Side-chain substitutions in a minibinder against a bacterial dienelactone hydrolase domain-containing protein

Target sequence: MSIWSQKLSRPPYTDMGEDQHLSPIFGRGAPTLAGWKRRRKTLLRRWQDVLGSHSMPEFDRTEARVEEFELPEAHATLFRLPTSPATRQLALLLRPKTAIHRPCPGAIVPFYNPDLMAGYDLATRQPKERSTTHFGRHLVQQGYVVLCTQAFPFNTVPDPKSDANFAWWHAAAAKVLGDNPHWTGMGKLIWDTWLGTDFLLRQPDVDAERILIIGHSLGGKMAFYNGALDERIKAVIASDFGIGYSFTNWQDPWYLGTKVHDPRLGVGHHELLALTAPRAFLLIAGLYDKRESWQYLNEAAKVYALHGREHALGMFDHASGHTPTEESMRIAYEWLTEQFGLPPMPWQV

Starting binder, a 94-residue minibinder: DDDDDDDISKLMSILMFVKDVMDGKVDDPDGARAAVEEALKLVQKIKKAVKKKGKKPDLSKLREIIEKLSKLNKKESAVVKNNAKEMLEIIKKM

Modelled complex:
């Protein structure tokens, strides 16, 4: 019995708050594997339609090395990774100095800029003061090869140098959606992260069977979507991103836009979550994710049960605000270690 | 009664996170905007509970933080500032 299963017990269904009634994944029918196989194809097509598509031509995806340097726990390389013919994202690759496993497990850490979740000050080349969101340092100390990536708006357009509220986000959304009228901001976020994952998988000492995506807030949204839609990702840890359309700002043009308010949209995040099955998924709840988030996991759990993988899906709700607690991160990393079949080791969160 | 205490504790956690972002300790401006909007909903919920029960809890620590946020004069703080001003007005009317 894994330690996380004792701490991730689901509350009674009646204790889920006053939230929405989700459309059941299997409707009124009993869940079956054959039914899920058919349903999954339909859901993938619907979600691809919602996210849209870009109009970019083929482009050279060769990375540019910006800088190589040493950190206390890692060999670090800063790259520019192409995301379109005209744009690049900054990405920080952390290679462990101590090889615990060969090939190494890999991790993608998406956020606004690569240094924000890395755990290191890139100017001083020293560890930052400890934080529960310093996923890069946590993971590289455990023998992971870690790629910390950059996101919308900072990888998309130059600073518009305007004091208007969220001017950079609006400028980036205008550019992306103008150039790609059948795409979404969320589609762009997924694409950039997919390219980062592709780059990580090209690294010679990375175990393609042990790829984690881990993210908090914006990064949690990116982890959720990429985990569901990129089968190369084997485990997802998503922290406080607000899985319900009404839980956070999904209507912003840099995500899904106002179509999330259309009752005819016809898809929900419980169905997207189910596309992750049977791959491992843990939600860390605290503010935007909350008791009501269990509605989503309970629906996806029906699919995990069909695969005999009930323990691969869970939520830990620390209920302590937006930032994950030390306890929640220790539980998540212990769960991750078990999901990857790695020996248990103490974590420094 | 227990729901009211949970709401007040949650509101304190939210406001401390927003303050940390505005102080530059946490770099999550999109998260802070969403958080302050949730804080306003909680203040409205607390107002309804006070009106129903006729007894106001001690909000002095929360009010202190909200007042500081309502006086922000930093780039990209307008949503936080305006929501904090609205929260303060709601608290005054309790």

The site on the target consists mostly of loops and is rich in aromatic and polar side chains. The binder's first helix lies against target Leu287 and His322, the following loop reaches Leu116 and Ser217, and the second helix meets Phe166, Trp169, Tyr255 and Tyr288. All structures here are computed, and each effect on binding is judged from a prediction model's score for the interface, not from measurement.

Each mutant is built on, and compared with, the best design so far, called the incumbent. Substituted residues always belong to the binder.

The first mutant combines Asp6 to Glu, Asp27 to Glu and Glu76 to His, and its predicted binding is improved. Position 6 has no steady contact in either form, and position 27 stays against target Leu116. Glu76 only grazes target Asn165 and Trp169, whereas His76 rests on Phe166. This pairing of rings may help, although no substitution is isolated. The mutant becomes the incumbent.

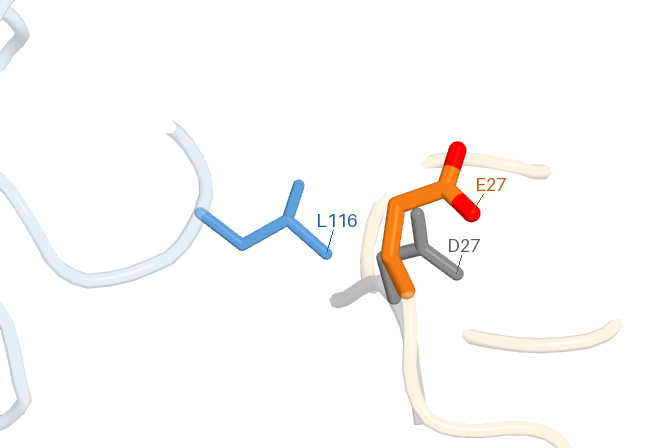
Asp27 to Glu beside target Leu116, with the old side chain gray, the new one orange and target residues blue. The close-ups each come from a single predicted structure, whose polar contacts are dashed; the text follows the consensus of the predictions, so the two can differ.

Val79 to Phe, in the fourth helix, is expected to help greatly. Both side chains lie against target Asn165, and the broad ring presumably covers it better. The contacts offer little further explanation: binder Ser13 even loses a hydrogen bond to the target backbone, and Asp28 leaves target Phe111. Phe79 is carried forward.

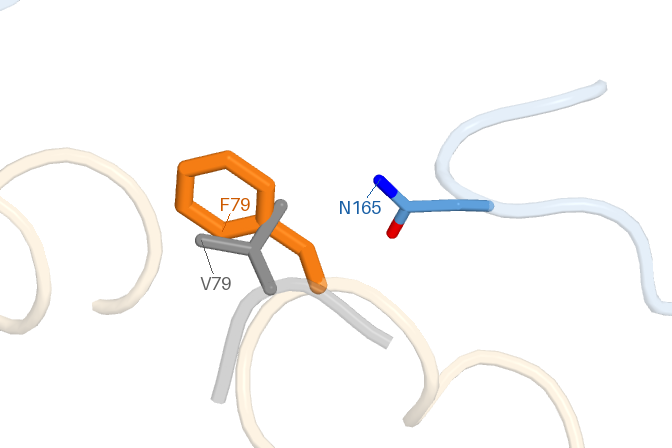
Val79 to Phe beside target Asn165.

With Ile14 to Val, Asp30 to Ile and His76 to Thr, the modelled interface deteriorates severely. The binder can no longer be placed reliably, so only the old contacts offer clues. Ile14 touches target Leu287 and His76 now makes only marginal contact, but Asp30 hydrogen-bonds to target Asn249, Trp254 and Tyr255. An isoleucine side chain cannot do this, making it the chief suspect. The incumbent stands.

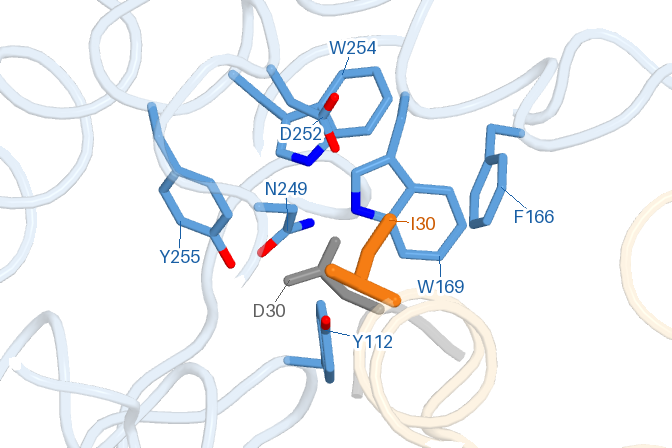
Asp30 to Ile among target Tyr112, Asn249, Trp254, Tyr255 and their neighbors.

Glu27 to Lys is predicted to be very damaging and is discarded. Either side chain lies against target Leu116, so the contacts do not explain the loss. Since both Asp and Glu have served at this loop position, charge reversal is a plausible cause.

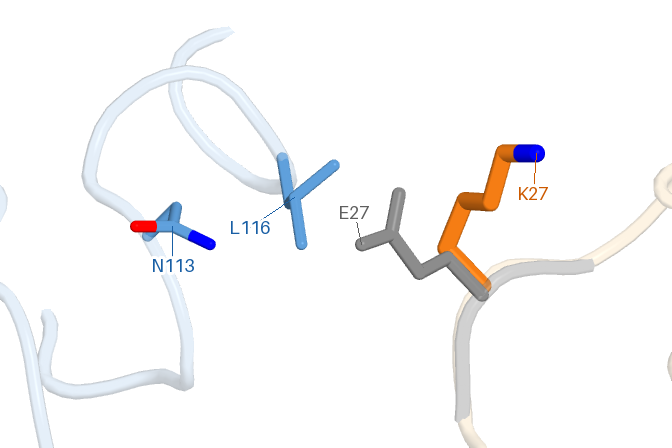
Glu27 to Lys near target Asn113 and Leu116.

Pro29 to Gly, at the start of the second helix, sharply reduces predicted binding. The proline ring nestles against target Tyr112 and Trp169, while glycine merely brushes Tyr112 and Phe166. The substitution probably costs both nonpolar surface and backbone rigidity. Pro29 is retained.

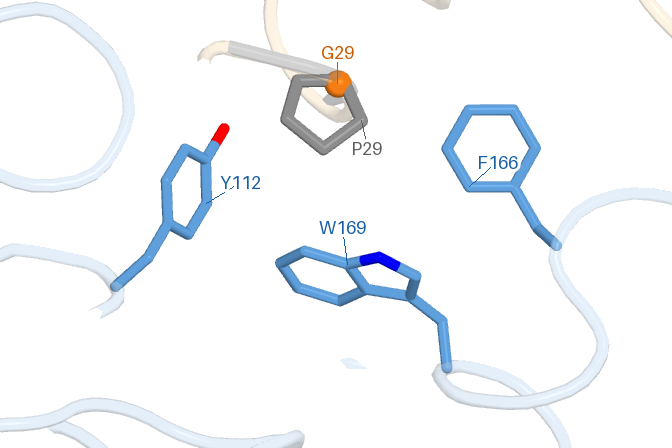
Pro29 to Gly beside target Tyr112, Phe166 and Trp169.

Glu38 to Leu, farther along that helix, is predicted to be advantageous. Glutamate only skims target Phe247 and Lys290, but leucine settles against Leu287 and Tyr288, a patch that seems to suit a nonpolar side chain. Leu38 joins the incumbent.

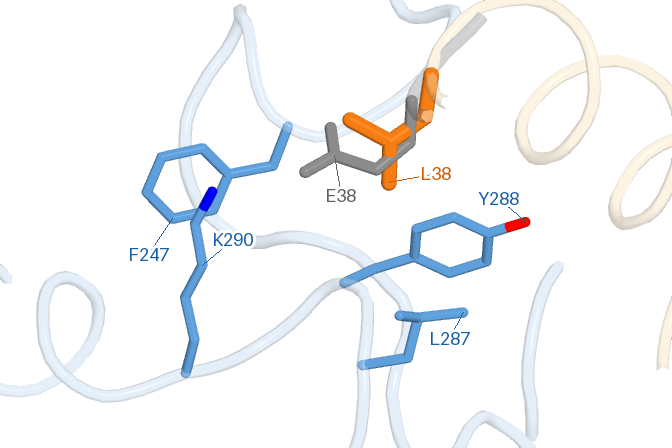
Glu38 to Leu among target Phe247, Leu287, Tyr288 and Lys290.

The next mutant carries Asp28 to Thr, Pro29 to Met and Phe79 to Leu. It is far inferior by the score, and its position on the target is uncertain. In the incumbent, Asp28 hydrogen-bonds to target Tyr112, Ser217 and His322, Pro29 meets its aromatic partners, and Phe79 covers Asn165 and Phe166. Disturbing any of these could be responsible, and none of the changes is kept.

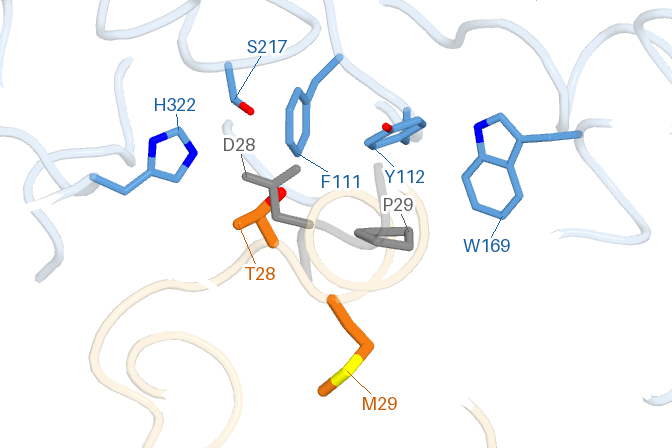
Asp28 to Thr and Pro29 to Met near target Tyr112, Trp169, Ser217 and His322.

Glu27 to Asp, Pro29 to Gly and Phe79 to Val are together expected to hurt badly. Asp27 keeps the contact with target Leu116, but Gly29 has no steady partner and Val79 hardly reaches Asn165. The single substitutions already favored Pro29 and Phe79, so the result says little about Asp27. The incumbent remains.

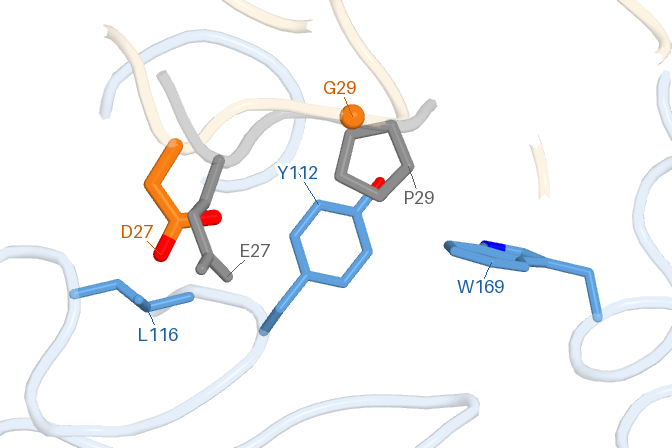
Glu27 to Asp and Pro29 to Gly near target Tyr112, Leu116 and Trp169.

Phe17 to Leu, in the first helix, leaves predicted binding essentially unchanged. Leucine rests against target His322 as phenylalanine does, and binder Glu37 gains a hydrogen bond to target Gln251. An aromatic ring appears unnecessary here, but with no clear gain Phe17 stays.

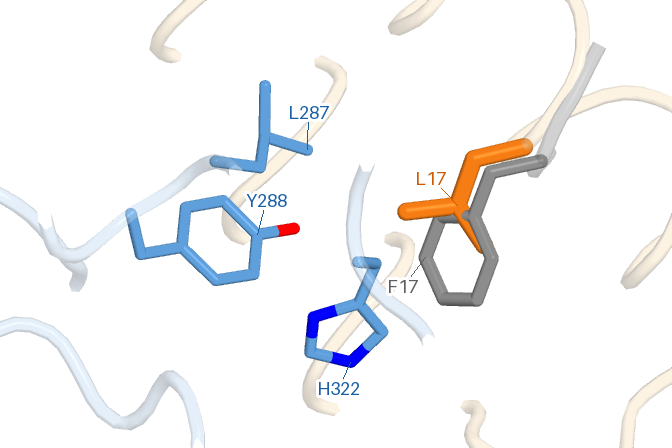
Phe17 to Leu near target Leu287, Tyr288 and His322.

Combining Asp28 to Glu, Glu37 to Arg and Lys75 to Leu reduces predicted binding. Arg37 replaces a like-charge pairing with a salt bridge to target Asp252, and Leu75 grazes the loop around Asp163. The longer Glu28 keeps the bonds to Ser217 and His322 but trades Tyr112 for Phe111 and His216, while binder Leu38 loses target Tyr288. These shifts may outweigh the salt bridge, though the blame cannot be apportioned. The mutant is set aside.

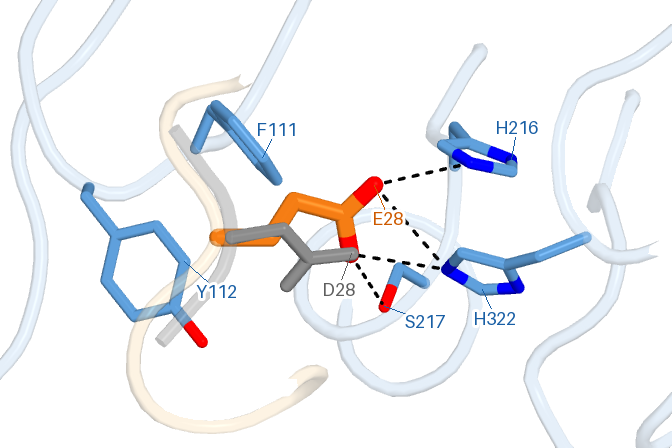
Asp28 to Glu among target Phe111, Tyr112, His216, Ser217 and His322.

Under Phe17 to Leu, Asp30 to Glu and Lys85 to Glu, the modelled interface deteriorates. Leu17 was tolerated alone, and position 85 has no steady target contact. Glu30 preserves the hydrogen bonds of aspartate and also reaches target Trp169, but binder Asp28 loses its bond to target Tyr112. The extra methylene may unsettle that neighbor, although an indirect effect of Glu85 is possible. The incumbent is kept.

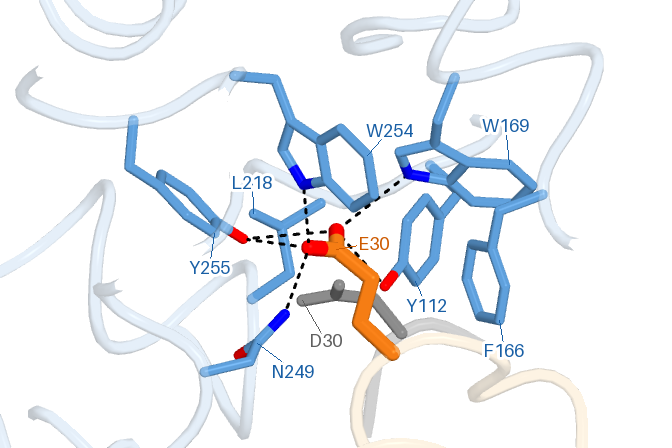
Asp30 to Glu among target Tyr112, Trp169, Asn249, Trp254, Tyr255 and their neighbors.

Lys10 to Arg is predicted to be tolerated, with no real gain. Arginine gives up the lysine's contact with target Leu287 and keeps a positive charge close to Lys290. The lost contact seems to matter little, and the incumbent does not change.

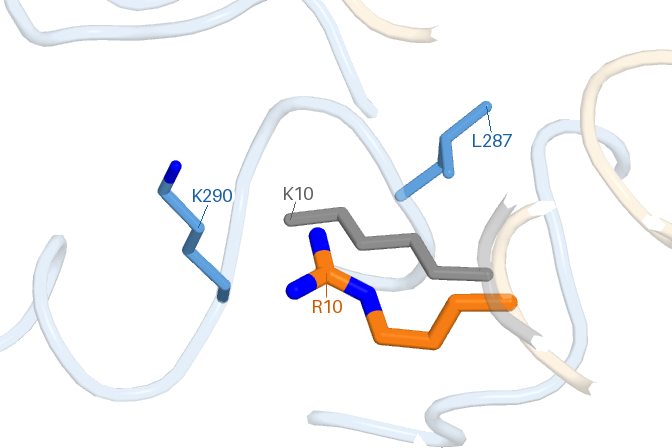
Lys10 to Arg beside target Leu287 and Lys290.

A mutant with Phe17 to Trp, Asp28 to Glu and Asp30 to Trp is much inferior by the score. Trp17 adds a hydrogen bond to target Thr323, and Glu28 again leaves Tyr112. Trp30 lies against target Tyr112, Phe154 and Trp169 but makes none of the aspartate's hydrogen bonds. Binder Gly31 and Ala34 also lose target Tyr288, suggesting that the added bulk displaces the second helix. These substitutions are dropped.

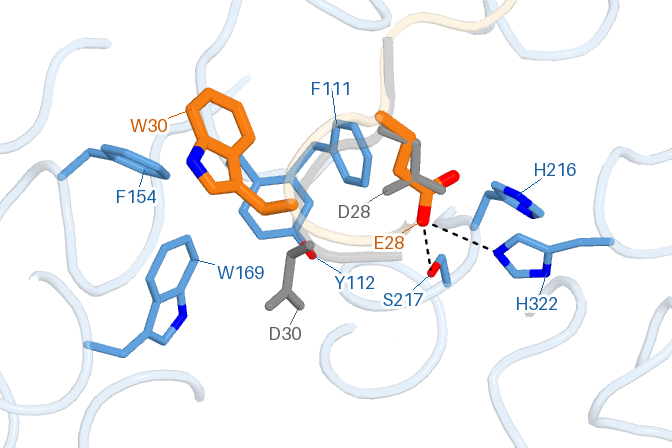
Asp30 to Trp and Asp28 to Glu near target Tyr112, Phe154, Trp169 and His322, with the old binder laid onto the new pose.

Lys10 to Arg, Ile14 to Ser and Glu86 to Lys together improve predicted binding. Arg10 now hydrogen-bonds to the backbone of target Leu287, Ser14 largely withdraws from that residue, and position 86 has no steady contact in either form. Elsewhere, binder Ala35 meets target Tyr288, His76 meets Asp163, and Lys41 bonds to the backbone of Ser246. Since Arg10 alone was neutral, the gain presumably needs at least one of the other changes, perhaps by letting the binder settle differently. All three enter the incumbent.

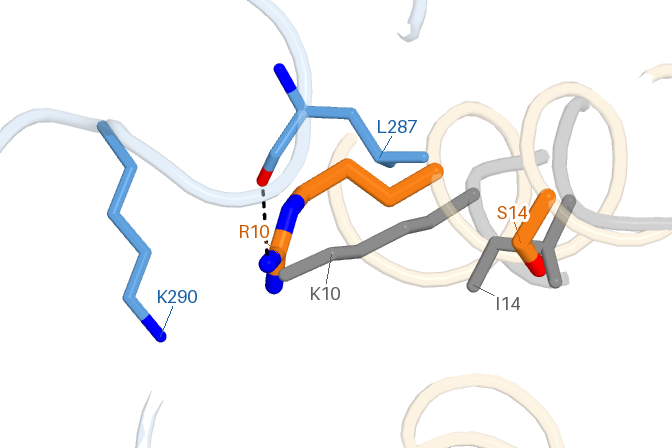
Lys10 to Arg and Ile14 to Ser near target Leu287 and Lys290.

Asp30 to Ser is expected to hurt greatly. Serine keeps the hydrogen bonds to target Asn249 and Tyr255 and the backbone bond to Tyr112, but loses the bond to Trp254 and the close fit against both tyrosines. Removing a negative charge near target Asp252 does not compensate. The position seems to need both the size and the carboxylate of aspartate, which is retained.

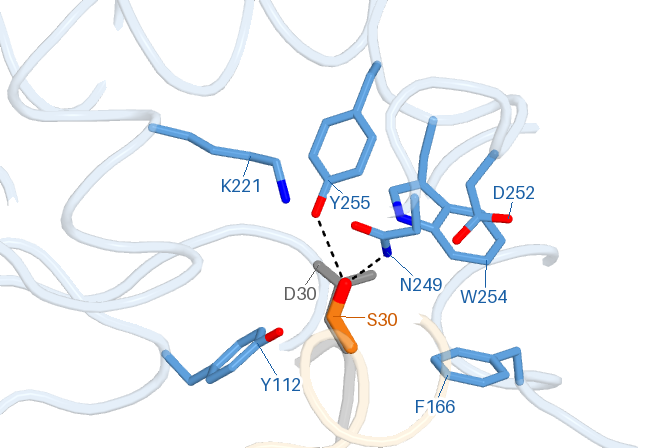
Asp30 to Ser among target Tyr112, Asn249, Asp252, Trp254, Tyr255 and their neighbors.

The best design is therefore the incumbent, with Glu6, Arg10, Ser14, Glu27, Leu38, His76, Phe79 and Lys86. It is far superior to the starting binder by the score, and its interface is modelled with confidence.

Final sequence: DDDDDEDISRLMSSLMFVKDVMDGKVEDPDGARAAVELALKLVQKIKKAVKKKGKKPDLSKLREIIEKLSKLNKKHSAFVKNNAKKMLEIIKKM

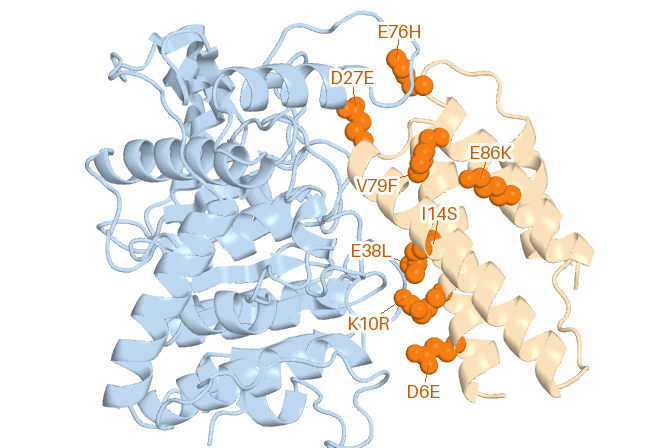
The final complex, with the target pale blue, the binder pale orange and side chains that differ from the start as orange spheres.

Against this target, the predictions favor a closely fitted turn into the binder's second helix. Asp30 bonds to target Asn249, Trp254 and Tyr255, and Pro29 lies against Tyr112 and Trp169. Asp28, bonded to Tyr112, Ser217 and His322, also appears preferred, though it was never changed alone. Beyond this turn, the predictions favor leucine at binder position 38 against target Leu287 and Tyr288, and an aromatic ring at 79 against Asn165. The first helix is more permissive, accepting Phe or Leu at 17 and Lys or Arg at 10. The changes to avoid are lysine at 27, glycine at 29, serine at 30 and probably any other replacement of the aspartates at 28 and 30, even by glutamate.